Client: My target is Universal stress protein F: MFKKIMTPVDLAHKGDLGKALDCAADLAKHYGAEVVYVGVTAATPSSTAHNPEEFEAKLKAFAEEQGKQHGVTVSSKMEMCHDPTTEVDDAIIKATKETGADLVIMASHVPNVFDIVWPSNGGSVAEHVDCSVLVVRS

The starting nanobody is: EVQLVESGGGLVQPGGSLRLSCAASGFTDDRYLYSWVRQAPGKGLEWIGRIGYLEGTKYNPSLKSLVTISRDNSKNTLYLQMNSLRAEDTATYYCARRDLFYFGFDYWGQGTTVTVSS

In silico complex, binder last:
């Protein structure tokens, strides 16, 4: 069903996305799919990385660890932008096109169901990607 | 605990301007993205725009010329400046927070009501 599953990664706060990451790996294992881990960064230094090259290396290392841990094929995709917080949805949408992903998996906070029933937040991944989106509630 | 509190709503004449404020706890954390959203009576929610930690903004194209979003980190406050207000801008205005890489908004304010009427 799915051949390439993409999931965003917050390298600064890795533990917060565990259920969504496990879901991506489990589905990839079931379908024999690849998992693409997407990170979004600016060119300026952050607590995560001093430069984009270091960020990309950390993202790749994270993906490889996930692939080893779960026994799935993995890759990584770094997207650069001016303000990652404002541009994260555009970066994810761009990455789906560049990687050819057919499923995007994202976490959602529970119990704030109100956010999920909205049709538009001006760049929502679910509104603007050409592939399936799975929202994993924690 | 996360708190978002909107203020500055009220009655405004057509053609007028208004600035709304949202006081937000934890505002300086680089993990969060803040949006303004409104709901006119009997209508669905309409996204107005958002502002990121590095002050990058994005706006609903239909509202782009009428609104400006800004933030003042020293006051833990984001602002919505609205100009040339019309009766159709009558709505409850909310600020909402999104955790980066999570789908949807995790916290909402209670809203502030703007009425545009002569």
């Amino acid at each position: 069903m799915f051949k390439k599953i993409m999931t965003p990664v917050d390298l600064a706060h890795k533990g917060d996305l565990g259920k969504a990451l496990d879901c991506a790996a489990d589905l990839a294992k079931h379908y024999g799919a690849e998992v693409v881990y997407v990170g979004v960064t600016a060119a300026t230094p952050s607590s995560t990385a001093h430069n984009p090259e270091e960020f990309e290396a950390k993202l790749k290392a994270f993906a490889e660890e996930q692939g080893k841990q779960h026994g799935v094929t993995v890759s990584s995709k770094m997207e650069m932008c001016h303000d990652p917080t404002t541009e994260v949805d555009d970066a994810i949408i761009k990455a789906t096109k560049e990687t050819g992903a057919d499923l995007v998996i994202m976490a959602s906070h529970v119990p704030n169901v109100f956010d999920i029933v909205w049709p538009s937040n001006g760049g929502s991944v679910a509104e603007h990607v050409d592939c399936s989106v799975l929202v994993v509630r924690s | 605990e996360v708190q978002l509190v909107e203020s500055g709503g009220g009655l405004v004449q057509p053609g007028g301007s208004l600035r709304l404020s949202c006081a937000a706890s934890g505002f300086t954390d680089d993990r969060y993205l803040y949006s303004w959203v409104r709901q006119a009576p009997g209508k669905g929610l309409e996204w107005i725009g958002r502002i990121g930690y590095l002050e990058g903004t994005k706006y609903n194209p239909s509202l782009k010329s009428l609104v400006t979003i800004s933030r003042d980190n020293s006051k833990n406050t984001l602002y919505l400046q609205m100009n040339s207000l019309r009766a159709e801008d009558t709505a409850t205005y909310y600020c909402a927070r999104r955790d980066l890489f999570y789908f949807g908004f995790d916290y909402w304010g209670q809203g502030t009501t703007v009425t545009v009427s002569s």

How does it sit?

Consultant: Its CDR3 lays Phe101, Tyr102 and Phe103 against a largely nonpolar target surface including Pro8, Leu17 and Met106. CDR2's backbone hydrogen-bonds to target Asp83, Thr85 and Thr86, while basic side chains pair with target aspartates. Numbering is sequential along each chain, not an antibody scheme. All structures and binding changes here are computed predictions, not measurements.

Client: What about G104H with Y107S? Binder Gly104 grazes target Asp115, and binder Tyr107 has no lasting contact.

Consultant: This candidate is predicted to bind far more weakly than the start, with no reliable placement. Histidine may crowd the loop, though either change could be responsible.

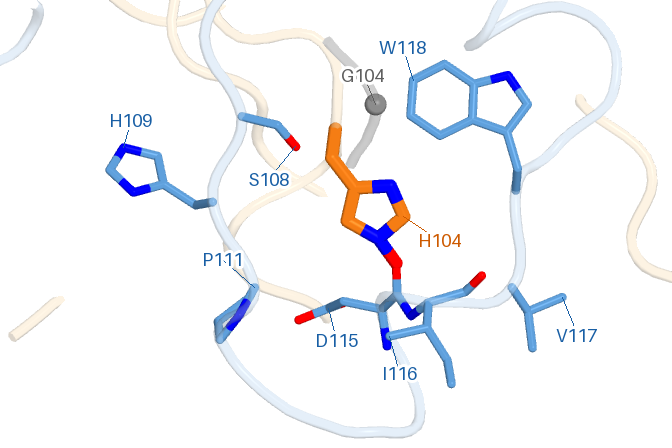
G104H near target Asp115, with the old side chain gray, the new one orange and target residues blue. These views use one predicted model apiece and draw its polar contacts as dashes; the discussion ignores those that don't recur across predictions.

Client: And L54R with G104P? Besides that glycine, this replaces Leu54, which rests on target Asp83 and bonds to it through the backbone.

Consultant: Computed binding goes down, and the arrangement is uncertain. Proline could restrict CDR3's shape, but its effect is not isolated.

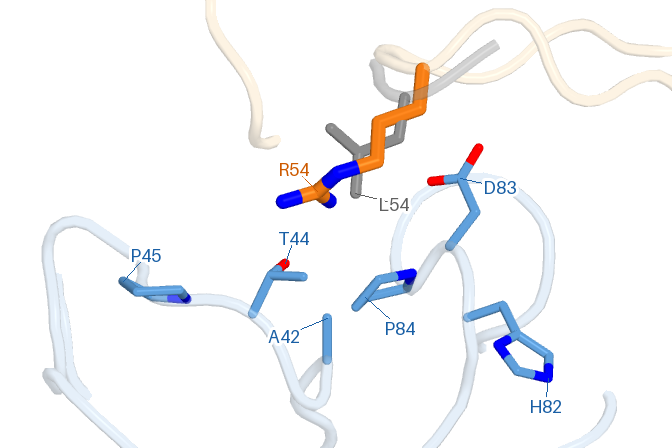
L54R beside target Ala42, Thr44 and Asp83.

Client: How about I51L and F101M? Ile51 brushes target Thr86; Phe101 lies against target Pro8, Val9, Asp10, Val40 and Val88.

Consultant: Predicted binding is essentially unchanged. Leucine still brushes the threonine, and methionine keeps those partners except target Val88, suggesting the aromatic ring is dispensable.

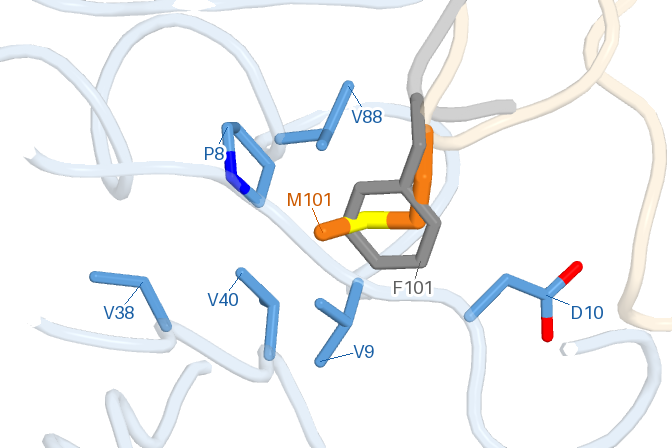
F101M among target Pro8, Val40 and Val88.

Client: What of L33E with F105M? Leu33 sits against target Thr85 and Thr86, while Phe105 skims target Asp115.

Consultant: Predicted binding is reduced, without a dependable structure. Glutamate may be unwelcome against this acidic target, although losing the phenylalanine could also matter.

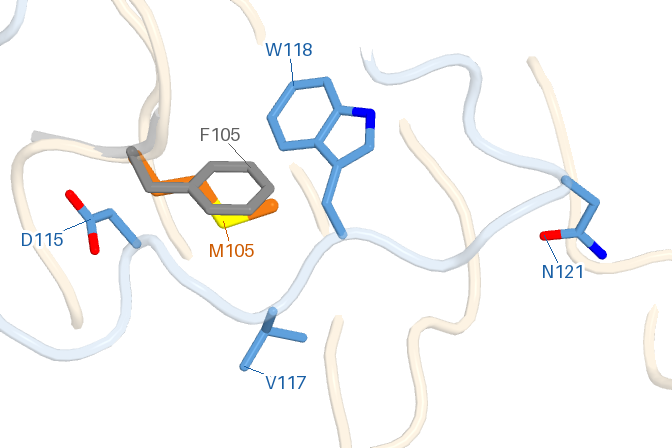
F105M near target Asp115 and Trp118.

Client: Suppose I51L comes with G56A? Gly56's backbone hydrogen-bonds to target Asp83 and Thr86.

Consultant: Computed binding stays about level. Alanine keeps those bonds and adds packing on both residues, so a methyl group seems to fit without helping.

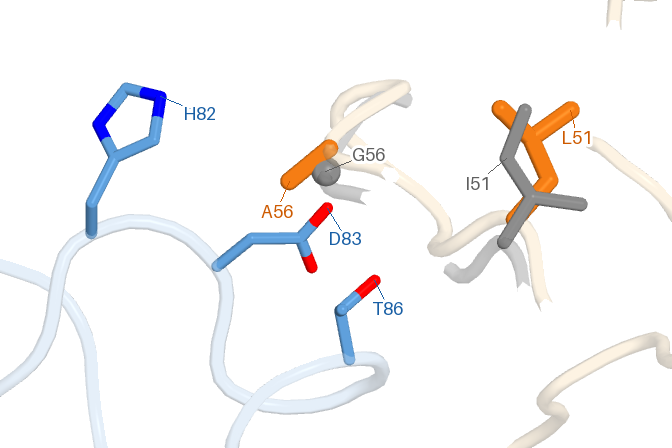
G56A and I51L by target Asp83 and Thr86.

Client: And R50N with K58N? Arg50 and Lys58 form salt bridges to target Asp89 and Asp90, and bond to the target backbone at Thr86 and Gly122, respectively.

Consultant: Predicted binding hardly moves. Both bridges vanish, while binder Asn58 bonds to the backbone of target Thr86. That may compensate, or the bridges may contribute little.

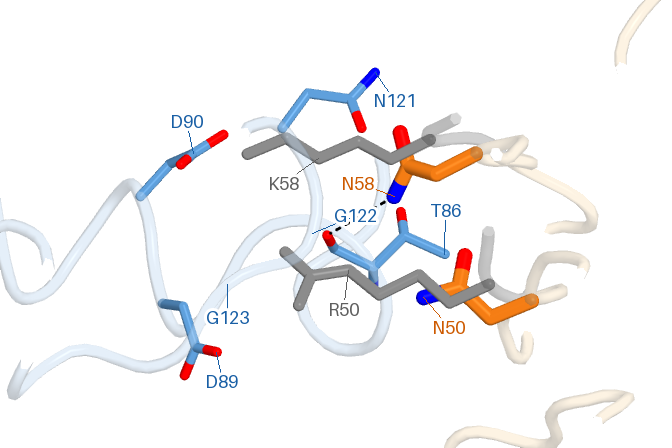
K58N and R50N near target Thr86, Asp89 and Asp90.

Client: What about R31T and R98N? Arg31 leans on target His13 and pairs with target Asp16; Arg98 pairs with target Asp89.

Consultant: The candidate is predicted to bind more weakly, and its contacts are unresolved. Losing positive charges opposite the aspartates is a plausible cause.

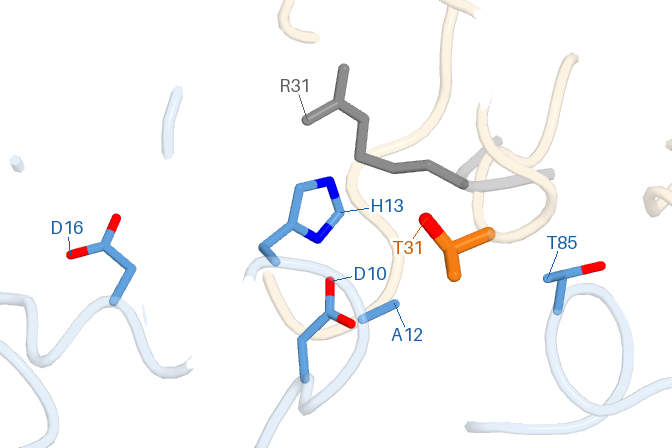
R31T near target His13 and Asp16.

Client: How do G52S and T57V fare? Gly52's backbone bonds to target Thr86, which binder Thr57 only grazes.

Consultant: Computed binding goes down, with no trustworthy placement. A side chain at position 52 might disturb the close backbone approach, though valine could contribute.

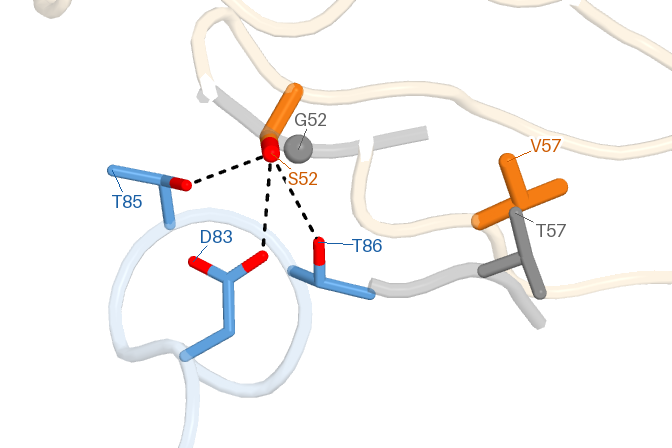
G52S and T57V beside target Thr85 and Thr86.

Client: And R31A with E55D? That replaces the arginine facing target Asp16, plus Glu55, whose backbone bonds to target Asp83.

Consultant: Predicted binding is about the same. The backbone bond survives, while alanine loses the salt bridge and scarcely reaches target His13. This hints that R98N mattered more than R31T earlier.

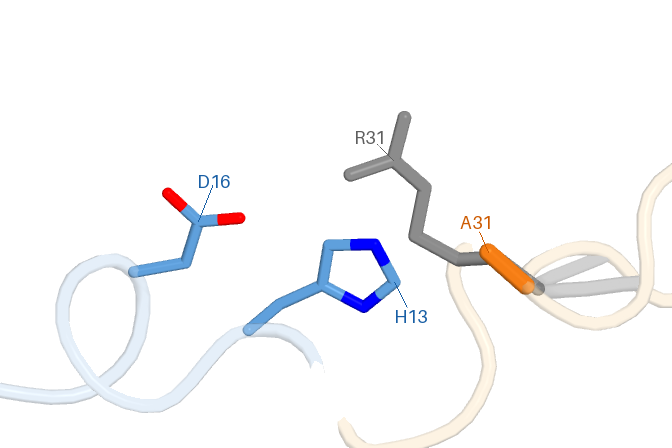
R31A beside target His13 and Asp16.

Client: What about I51Y with F101Y? Ile51 lightly touches target Thr86, and Phe101 covers the patch around target Pro8 and Val40.

Consultant: Predicted binding is sharply reduced, and no convincing arrangement emerges. Milder replacements at both positions are tolerated, so extra bulk or a buried hydroxyl may be responsible.

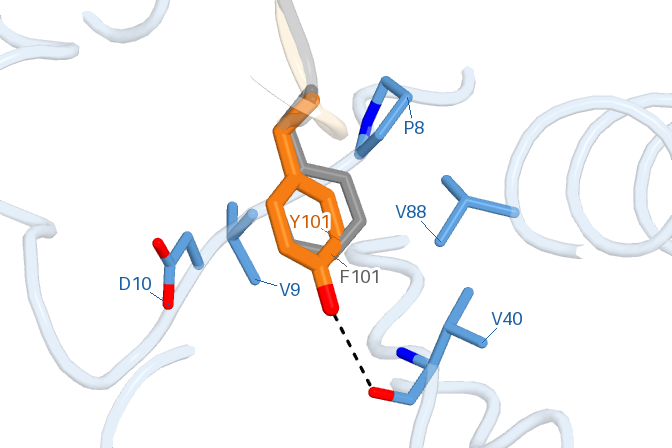
F101Y among target Pro8, Asp10 and Val40.

Client: And E55R with L100Y? Glu55 has that backbone bond to target Asp83; Leu100 rests on target Thr85 and Val88.

Consultant: This candidate is predicted to bind more tightly, replacing the start as the best design so far. Tyrosine keeps leucine's partners and reaches target Pro84, although some neighbouring contacts are lost. Binder Arg55 retains the backbone bond. Broader packing and a more complementary charge could both help.

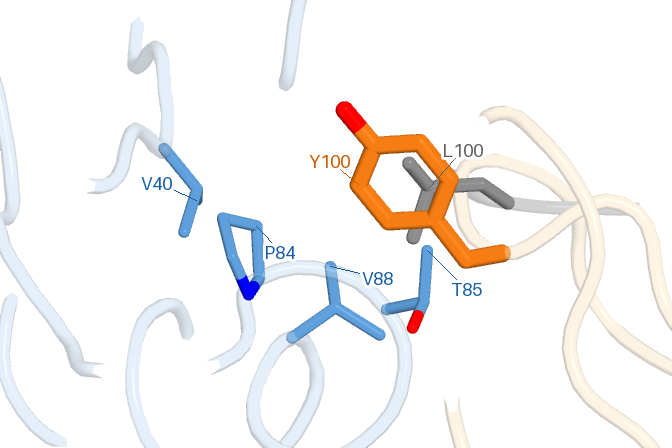
L100Y against target Pro84, Thr85 and Val88.

Client: From there, what do R31K and Y100L do? Arg31 now just leans on target His13, and Tyr100 spans target Pro84, Thr85 and Val88.

Consultant: Computed binding goes down, so neither is kept. Lysine still meets target His13, but leucine misses target Pro84, supporting a role for the tyrosine ring.

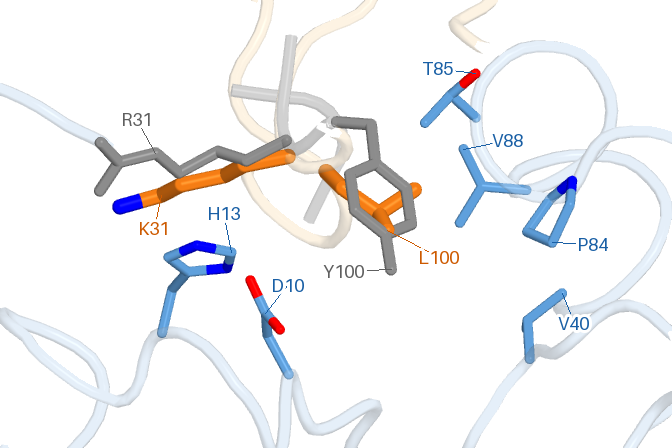
Y100L and R31K with target Pro84 and His13.

Client: What about R31Y with G52R? Arg31 contacts target His13, and Gly52's backbone bonds to target Thr86.

Consultant: It is predicted to bind far more weakly than the best design so far, with no reliable structure. Both candidates replacing binder Gly52 suffer, suggesting little room there, though neither changes it alone.

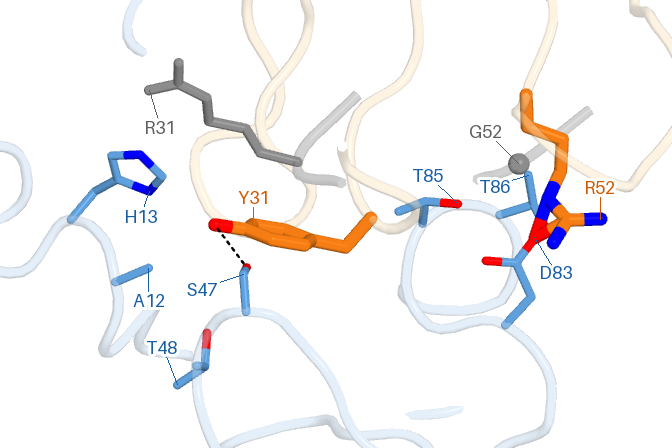
R31Y and G52R near target His13 and Thr86.

Client: And R50L with F101V? Arg50 engages target Thr86 and Asp89; Phe101 now contacts target Pro8, Val9 and Asp10.

Consultant: Predicted binding is improved, and both changes carry forward. Leucine rests on target Thr86 but gives up the hydrogen bond and salt bridge. Valine meets target Pro8, Asp10 and Leu17, and binder Tyr100 also reaches that aspartate. The smaller residue may let CDR3 settle differently, but the credit cannot be divided.

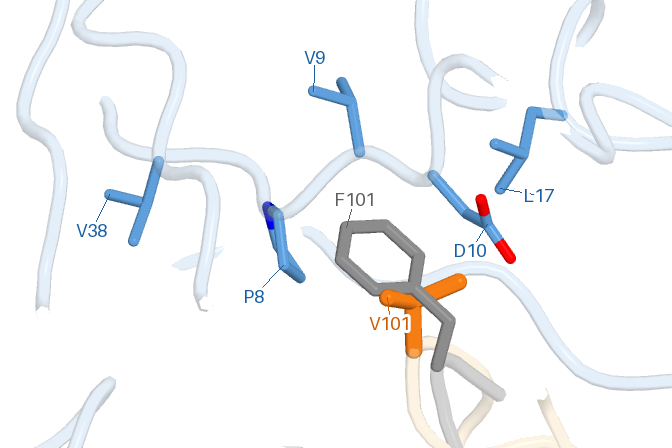
F101V among target Pro8, Asp10 and Leu17.

Client: How about L50R with L54R? Leu50 rests on target Thr86; Leu54 has its packing and backbone bond to target Asp83.

Consultant: Computed binding goes up, and both are kept. Binder Arg50 regains its bonds to target Thr86 and Asp89. Binder Arg54 keeps leucine's contacts, lies against target Ala42, and hydrogen-bonds to target Thr44 and the backbone of Pro45. Its longer polar reach probably helps, which points to G104P as the earlier liability.

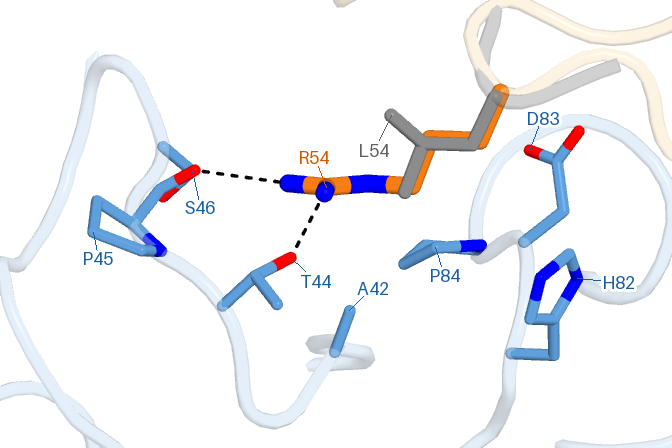
L54R with target Ala42, Thr44, Pro45 and Asp83.

Client: Which design is best overall?

Consultant: That candidate, which carries L54R, E55R, L100Y and F101V and is predicted to bind far more tightly than the start: EVQLVESGGGLVQPGGSLRLSCAASGFTDDRYLYSWVRQAPGKGLEWIGRIGYRRGTKYNPSLKSLVTISRDNSKNTLYLQMNSLRAEDTATYYCARRDYVYFGFDYWGQGTTVTVSS

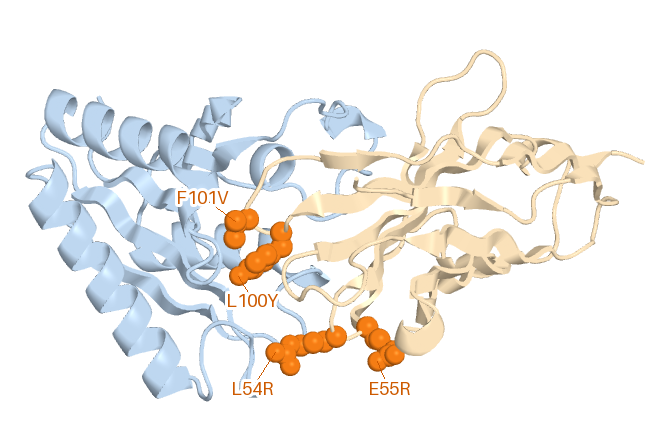
The final complex, with the target pale blue, the binder pale orange and side chains differing from the start as orange spheres.

Client: So what does this target want from a binder?

Consultant: The predictions favor a largely hydrophobic CDR3 tip: tyrosine at 100 over target Pro84, and a compact nonpolar residue at 101 near target Pro8 and Leu17. Binder Tyr102 and Phe103, never varied here, cover the target stretch from Met106 to His109. In CDR2 they favor backbone bonds along target Asp83 to Thr86, with arginines at 54 and 55 near this acidic surface. Salt bridges from binder positions 31, 50 and 58 appear less essential.

They also favor keeping binder Gly52, Gly104, Leu33 and Arg98, and avoiding paired tyrosines at 51 and 101. Because every candidate combines changes, these preferences for individual positions remain inferences.